A phenylalanine on a strand, beside a short helix, is the landmark of this site. The target is a DUF1893 domain-containing protein from the TACK group of archaea, possibly just one domain of it, and the binder is a nanobody. Every structure and every effect on binding described here is computed, not measured.

Target sequence: MLKNDLSFVIVKNGEILFESREGGVRKILETVRDHGQKLVNSALADKVVGKAVMLIALKVGFDSIYAKILSKSALDIASKANKSLVFDEVVESILNKDGTDICPFEKSVKFVEDPEIAYNILCKMVFK

Starting nanobody: QVQLQESGGGLVQAGGSLRLSCAASGRTSSISTIGWFRQAPGKEREFVTAIYLPLGITNYADSVKGRFTISRDNAKNTAYLQMNSLKPEDTAVYYCAGARRGVLRGIGAFDYWGQGTQVTVSS

A model of the two together, with the target as the first chain:
């Protein structure tokens, strides 16, 4: 397990491809945009995985996923996708910074199950 | 400090049923996922099923869906694998495994292993 102050790490063939102290949907989307096909069949380790991050991971084609904290909706999507998933804790939902409401990215994909559709929605929110 | 012991293996005719048990002892409160794996002669050990205990969420290999059921008796610290409609290709040594973490699948994530029990399905 590759965890310290990092928010996420991407590993392939035993080598770190990318690591970040900054987390969230924006940073993962930037990484996917910048690295593209290199990420296929790699492993993602992330501190907080909600449905949005899980759908991005499925679109990218990570072989395996580790989540320190995993939302129930992310677990449901991963179960349907037959992906290797390890997690420490399950939470009901991923909240915004203030803890007052559900994370906006989680809201945007609440009724989405197609990874490609989710990726397009999230990119639109983040990059434009 | 966790020990797992399988039982209930044996010889059964195709179409029959068998129930495997996995008794856990030691610090069993540290186990969050119980799984079953199997290994046929000349093949790699493969995932059969797992249950994430806090939420009761199960996952099954495609080859056993609808035929096999994983369950647990909390009072006895025992997990079960009910195997119905058995086929000759189900012949294998069956292993119980435990993980401290939640696991949907992935053999490398399991921390504790039983010694295995032989299941042989004759045609």
């Amino acid at each position: 397990m590759l965890k310290n102050d990092l928010s996420f790490v991407i590993v392939k063939n035993g080598e770190i491809l990318f690591e970040s102290r900054e987390g969230g949907v924006r940073k993962i989307l930037e990484t996917v945009r910048d690295h593209g096909q290199k990420l296929v069949n790699s492993a993602l380790a992330d501190k907080v995985v909600g449905k949005a991050v899980m759908l991005i991971a499925l679109k990218v084609g990570f072989d395996s996923i580790y989540a320190k904290i995993l939302s129930k909706s992310a677990l449901d999507i991963a179960s349907k996708a037959n992906k290797s998933l390890v997690f420490d804790e399950v939470v009901e939902s991923i909240l915004n910074k203030d803890g007052t409401d559900i994370c906006p990215f989680e809201k945007s994909v609440k009724f989405v199950e197609d990874p490609e559709i989710a990726y397009n929605i999230l990119c639109k929110m983040v990059f434009k | 400090q966790v020990q797992l012991q399988e039982s209930g293996g044996g010889l059964v005719q195709a179409g029959g049923s068998l129930r495997l048990s996995c008794a856990a002892s030691g610090r069993t409160s540290s186990i969050s996922t119980i799984g079953w794996f199997r290994q046929a002669p000349g093949k790699e050990r493969e995932f059969v099923t797992a249950i994430y205990l806090p939420l009761g969420i199960t996952n099954y290999a495609d080859s056993v869906k609808g035929r096999f059921t994983i369950s647990r008796d909390n009072a006895k610290n025992t997990a079960y694998l009910q195997m119905n409609s058995l086929k000759p290709e189900d012949t294998a040594v069956y292993y119980c495994a435990g993980a401290r973490r939640g696991v949907l699948r992935g053999i490398g994530a399991f921390d504790y292993w039983g010694q295995g029990t032989q299941v042989t399905v004759s045609s």

Residues are numbered sequentially along each chain, without an antibody numbering scheme. On the target, the helix supplies K72, L75, A78, S79 and K80, a loop supplies N82 to S84, and strand residues include Y66, L85, V86, F87 and V90, with D88 close by.

The nanobody starts with Y52, L55 and I57 of CDR2 against the target's F87, V90, K72 and L75. Its CDR3 runs along the strand, where G102 and L104 form backbone hydrogen bonds and R101 pairs with the target's D88. Each design edits the parent, meaning the best nanobody so far, and is compared with it.

## Design 1

What happens with L55I in CDR2 and R101Y and G102A in CDR3?

Prediction: Computed binding goes down sharply. In the parent, L55 touches the target's K72 and V90, R101 forms a salt bridge with D88, and G102 bonds to the backbone of F87. The edited nanobody has no reliable placement. Tyrosine cannot supply the positive charge, but the other edits may matter as much.

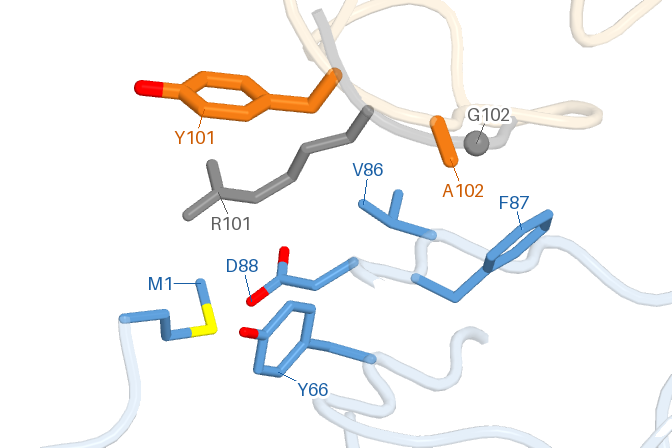
R101Y and G102A near the target's V86, F87 and D88, with old side chains gray, new ones orange and target residues blue. Throughout, dashed lines are the polar contacts of just the one model drawn; the description keeps to bonds found in a majority of the models.

## Design 2

How do V103A, L104V and R105N, consecutive edits in CDR3, fare?

Prediction: This is a poorer predicted binder. Position 103 stays marginal. V104 keeps the backbone bond to the target's L85 and touches N82, but loses leucine's contacts with L75, A78 and S79, suggesting that valine is too short to reach the helix. N105 adds hydrogen bonds to the backbone of the target's N82 and S84, apparently without making up the difference.

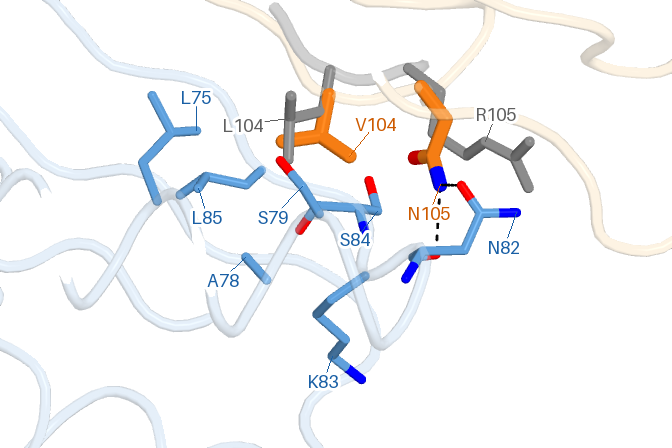
L104V and R105N beside the target's L75, A78, S79, N82 and L85.

## Design 3

What does Y52L do on its own in CDR2?

Prediction: The nanobody is much less likely to bind, by the model. Tyrosine lies against both F87 and V90 of the target, whereas leucine reaches only F87, and the binder's L55 loses the target's K72. Hydrogen bonds gained elsewhere do not rescue it. Being hydrophobic seems insufficient here without the ring's breadth.

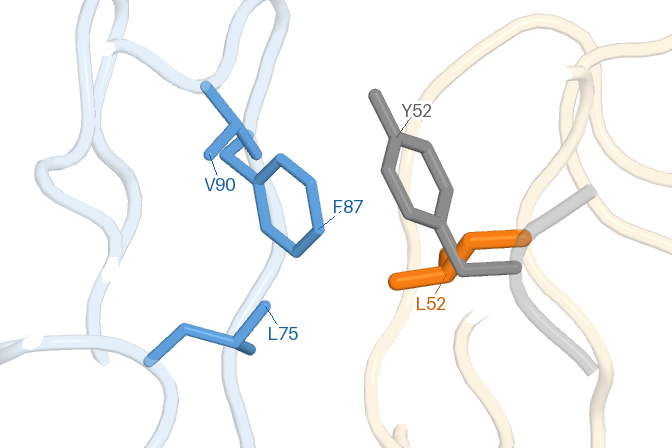
Y52L with the target's L75, F87 and V90.

## Design 4

What comes of combining G102S, L104I and G106P in CDR3?

Prediction: Computed binding falls steeply. G102 and L104 hold the parent's backbone to the target's F87 and L85, while G106 grazes S84. No dependable pose emerges after the edits. Replacing flexible glycines, one with rigid proline, could reshape the loop, though no single edit can be blamed.

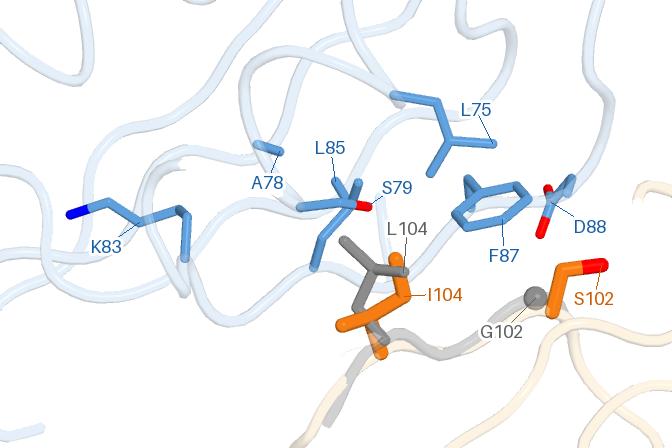
L104I and G102S near the target's A78, S79, L85 and F87.

## Design 5

How does the nanobody respond to Y52E in CDR2 with R101S and L104I in CDR3?

Prediction: It becomes a far poorer predicted binder, and the model cannot place it with confidence. Glutamate puts a charge where tyrosine covers the target's nonpolar F87 and V90, and serine cannot form the salt bridge to D88. Either could be costly, so little is learned about isoleucine at 104.

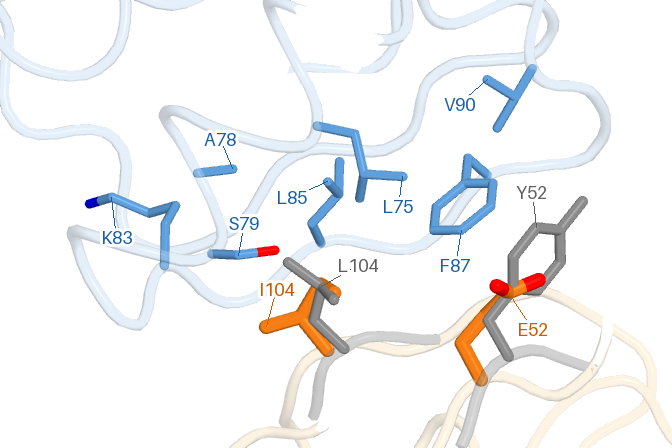
L104I and Y52E near the target's L75, L85, F87 and V90.

## Design 6

What is the effect of Y52N alone in CDR2?

Prediction: Computed binding drops a long way. Asparagine only brushes the target's F87 and leaves V90, and the binder's L55 again loses K72. A small polar side chain probably covers this nonpolar patch poorly, and the tyrosine may also help position its CDR2 neighbours.

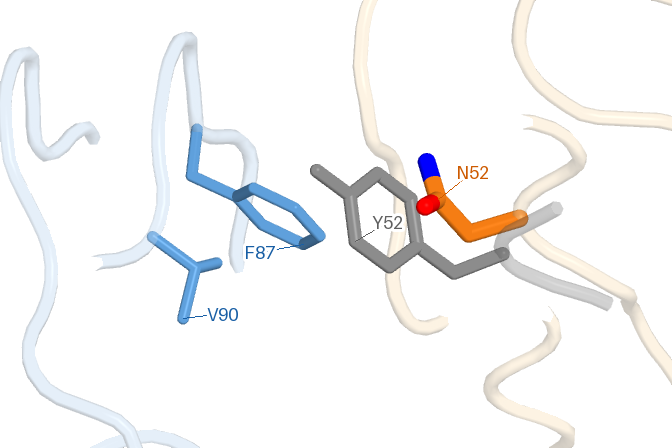
Y52N with the target's F87 and V90.

## Design 7

Where do Y52M in CDR2 and R101S and V103T in CDR3 lead?

Prediction: By the model, binding is far less likely. The design lacks both the ring that meets the target's F87 and V90 and the charge that meets D88, while V103 has little contact to lose. With no trustworthy pose, these remain plausible causes that cannot be separated.

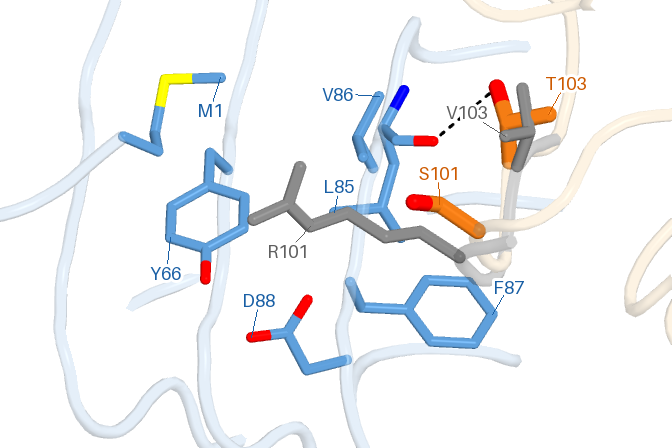
R101S and V103T near the target's L85, V86, F87 and D88.

## Design 8

What follows from Y52R and L55I in CDR2, together with G102S in CDR3?

Prediction: The result is a much poorer predicted binder. All three parent residues meet the target around F87 and V90, and the edited nanobody finds no convincing position. Arginine is long, but charged and not aromatic, so it may suit this patch badly; its share of the loss is unknown.

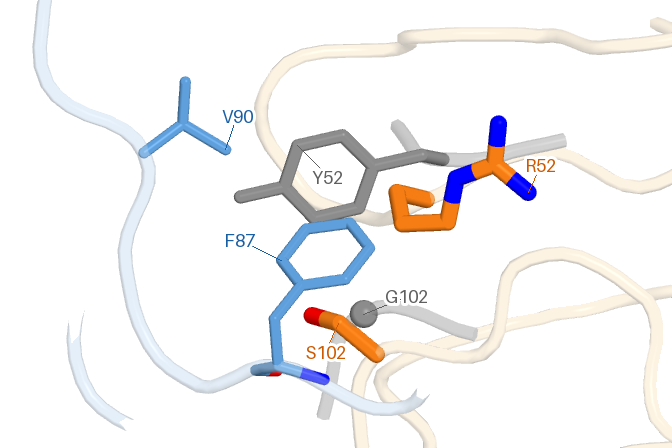
G102S and Y52R near the target's F87 and V90.

## Design 9

What does the single CDR3 edit G106D bring?

Prediction: Computed binding goes up. Glycine grazes the target's S84, and aspartate lightly touches V86 as well. Such faint contacts do not explain the gain, although a side chain here might steady the loop. G106D is carried forward into the new parent.

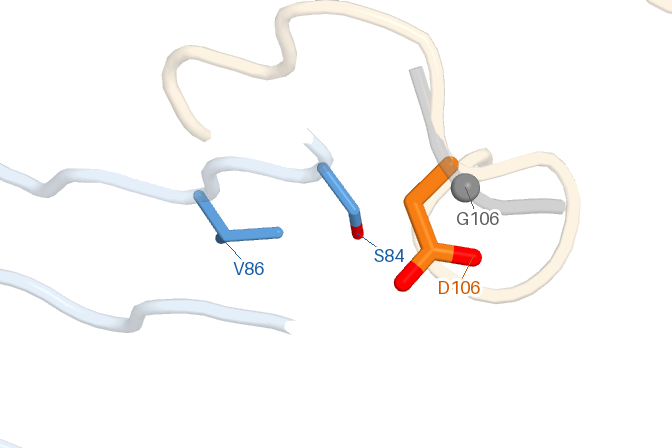
G106D beside the target's S84 and V86.

## Design 10

How does N59S in CDR2 fare by itself?

Prediction: The model rates it less likely to bind. Asparagine lies at the margin of the target's S79 and N82, and the shorter serine keeps only a faint touch on S79. The binder's D106 settles against V86. These small shifts give no clear reason for the decline, and the parent stays.

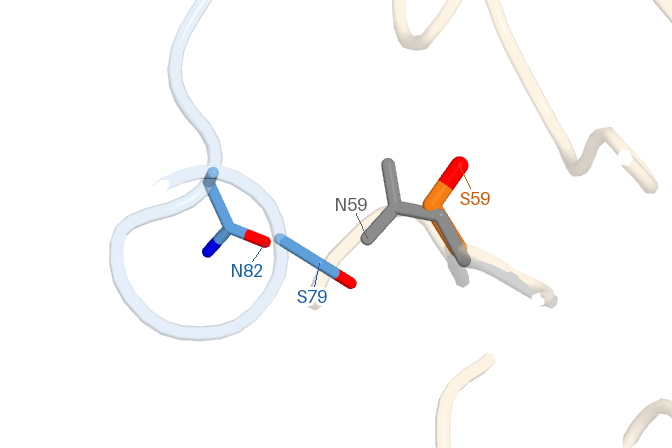
N59S near the target's S79 and N82.

## Design 11

What happens when I57T and N59S in CDR2 are joined by L104I in CDR3?

Prediction: This is a better predicted binder. T57 keeps the contact with the target's L75, and S59 now rests against S79. I104 retains leucine's contacts with A78, S79 and L85, including the backbone bond, and adds N82 and K83. Elsewhere, the binder's K65 bonds to the backbone of the target's K80 and its A109 meets V86, while its R105 lets go of N82.

Branched isoleucine may fit well between helix and strand, but no edit is isolated. Since N59S alone lowers computed binding, its effect is either outweighed or changed by its partners. All three edits pass into the parent.

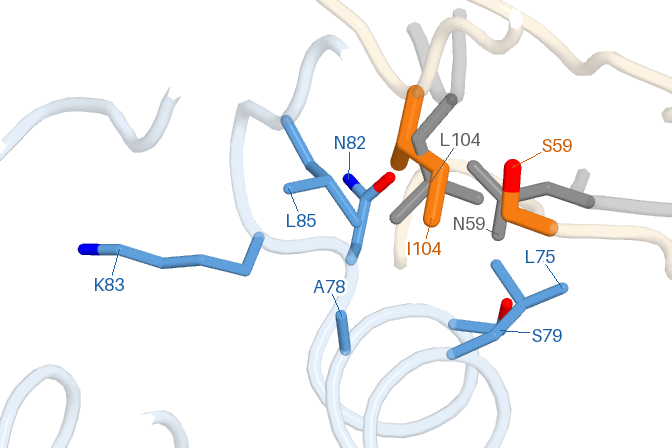
L104I and N59S with the target's A78, S79, N82, K83 and L85.

## Design 12

What is the result of S32R in CDR1 with R105K and D106N in CDR3?

Prediction: Computed binding rises. R32 comes just within reach of the target's D88, where serine has no lasting contact. K105 keeps arginine's contact with S84 and adds N82. N106 stays against V86 and forms a hydrogen bond with the target's Y66, although the binder's R101 loses Y66 and I104 loses K83. The new bond and extra positive charge near D88 may both help. The three edits are kept together.

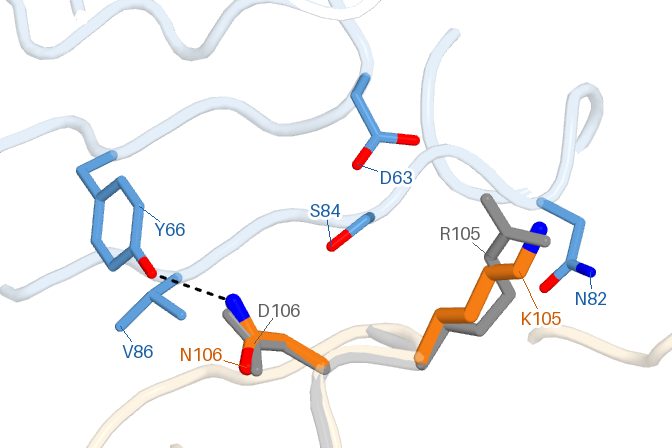
R105K and D106N near the target's Y66, N82, S84 and V86.

## Design 13

What does A109L do, toward the end of CDR3?

Prediction: It makes a far poorer predicted binder. Leucine touches the target's V86 just as alanine does, but the binder's N106 loses V86, and I104 trades N82 for K83. The extra bulk probably crowds the loop and displaces its neighbours.

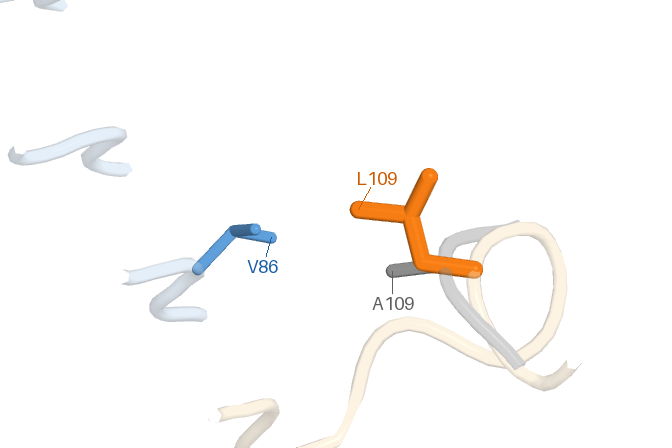
A109L beside the target's V86.

## Design 14

How do Y52F and T57D in CDR2 combine with G102H in CDR3?

Prediction: Computed binding goes down by a wide margin. The parent's Y52 now spans the target's L75, F87 and V90, but phenylalanine misses V90. D57 stays on L75, placing a charge against a nonpolar residue. H102 keeps the backbone bond to F87 and adds contacts there, yet the binder's I104 loses A78 and N82, and A109 loses V86. Histidine may be shifting CDR3, though any of the edits could contribute.

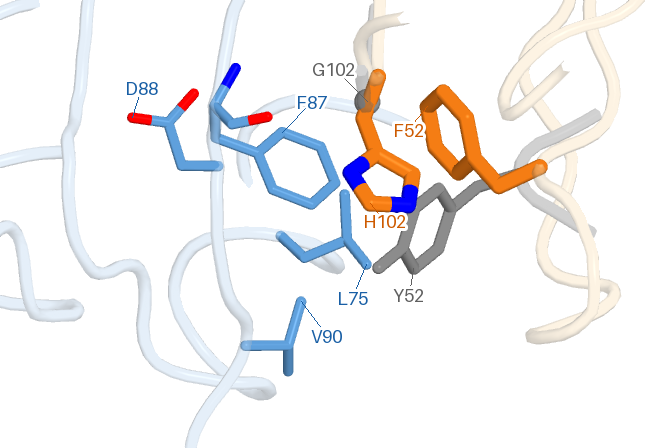
G102H and Y52F with the target's L75, F87, D88 and V90.

## Design 15

What comes of T58L in CDR2?

Prediction: Computed binding is essentially unchanged. Threonine and leucine both merely skim the target's S79, so added hydrophobic bulk seems to find nothing to cover. The parent keeps T58.

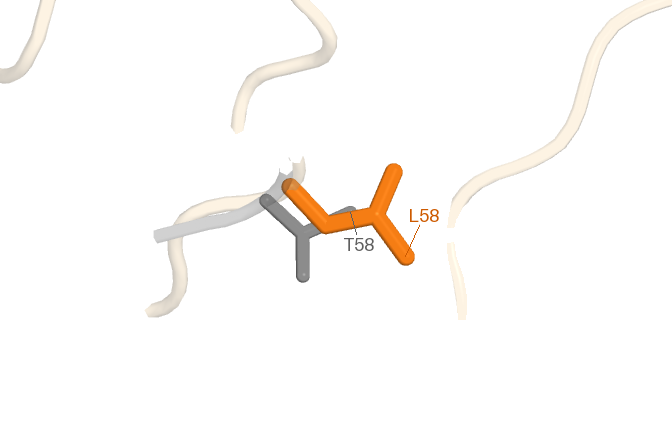
T58L, with no target residue close enough to be drawn.

## Design 16

What happens with S59T in CDR2 and R101Y and I104M in CDR3?

Prediction: This design is much less likely to bind, by the model. Y101 gives up the salt bridge to the target's D88 and loosens from V86. M104 keeps the L85 backbone bond and gains L75, but leaves A78 and N82, while T59 only grazes S79 and N82. The binder's framework residues F47 and K65 also lose their contacts. The missing charge and altered fit along the helix are both plausible causes.

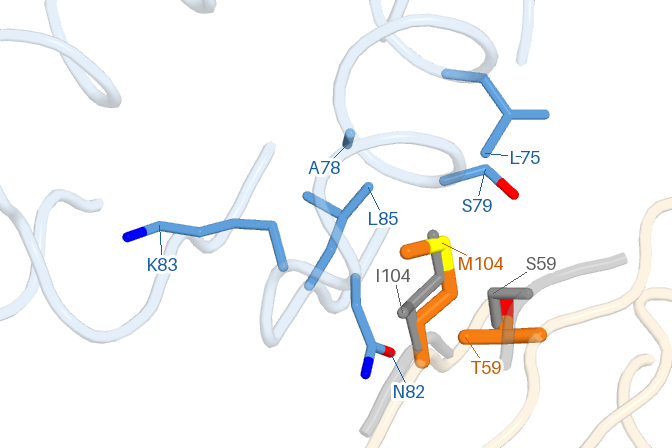
I104M and S59T with the target's L75, A78, S79, N82 and L85.

## Design 17

What do Y52G and L55R in CDR2 do alongside N106M in CDR3?

Prediction: Computed binding declines greatly. G52 abandons the target's L75, F87 and V90. R55 exchanges K72 and V90 for a salt bridge with the target's E92, and M106 lies along S84, L85 and V86 without the hydrogen bond to Y66. The new contacts seem unable to replace the tyrosine, in line with the single edits at 52.

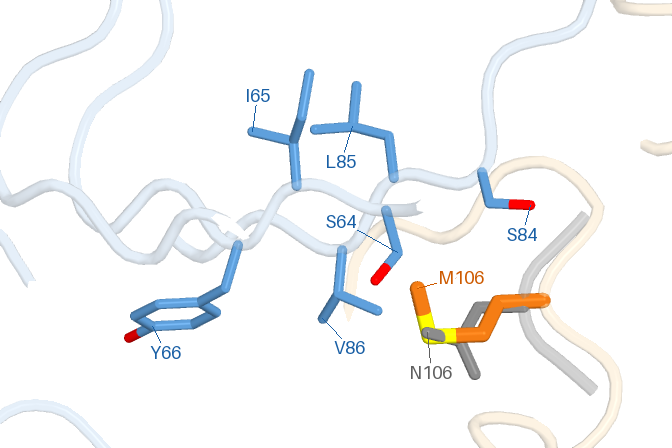
N106M near the target's Y66, S84, L85 and V86.

## What this target wants

The best nanobody is design 12, a far better predicted binder than the start, with a confidently modelled interface. It carries S32R, I57T, N59S, L104I, R105K and G106N.

Final nanobody: QVQLQESGGGLVQAGGSLRLSCAASGRTSSIRTIGWFRQAPGKEREFVTAIYLPLGTTSYADSVKGRFTISRDNAKNTAYLQMNSLKPEDTAVYYCAGARRGVIKNIGAFDYWGQGTQVTVSS

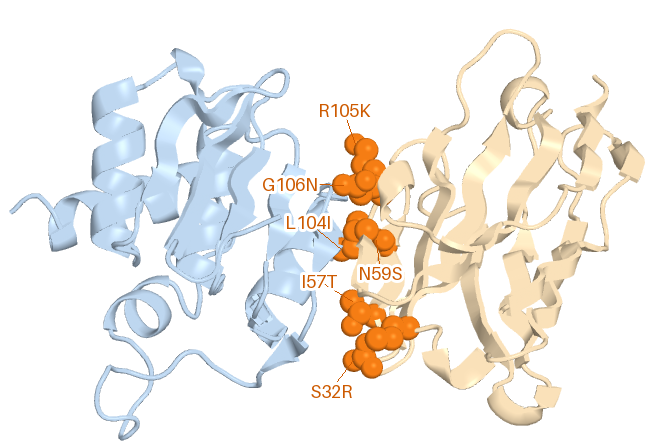
The whole final complex, with the target pale blue, the binder pale orange and side chains that differ from the start as orange spheres.

The predictions favor tyrosine at binder position 52, covering the target's L75, F87 and V90, with L55 beside it. They also favor a CDR3 bonded to the target's strand through the backbones of G102 and I104, with isoleucine reaching the helix and R101 pairing with D88. The evidence for tyrosine is direct, whereas positions 55, 101, 102 and 104 are only ever edited in combination.

Around this core, the predictions favor a small polar side chain at 106, such as asparagine bonding to the target's Y66, and compact alanine at 109 against V86. R32, T57, S59 and K105 are supported only as members of their groups, and position 58 tolerates leucine. The changes to avoid, by the model, are replacing Y52, adding bulk at 109, and combinations that remove the charge at 101 or the glycine at 102.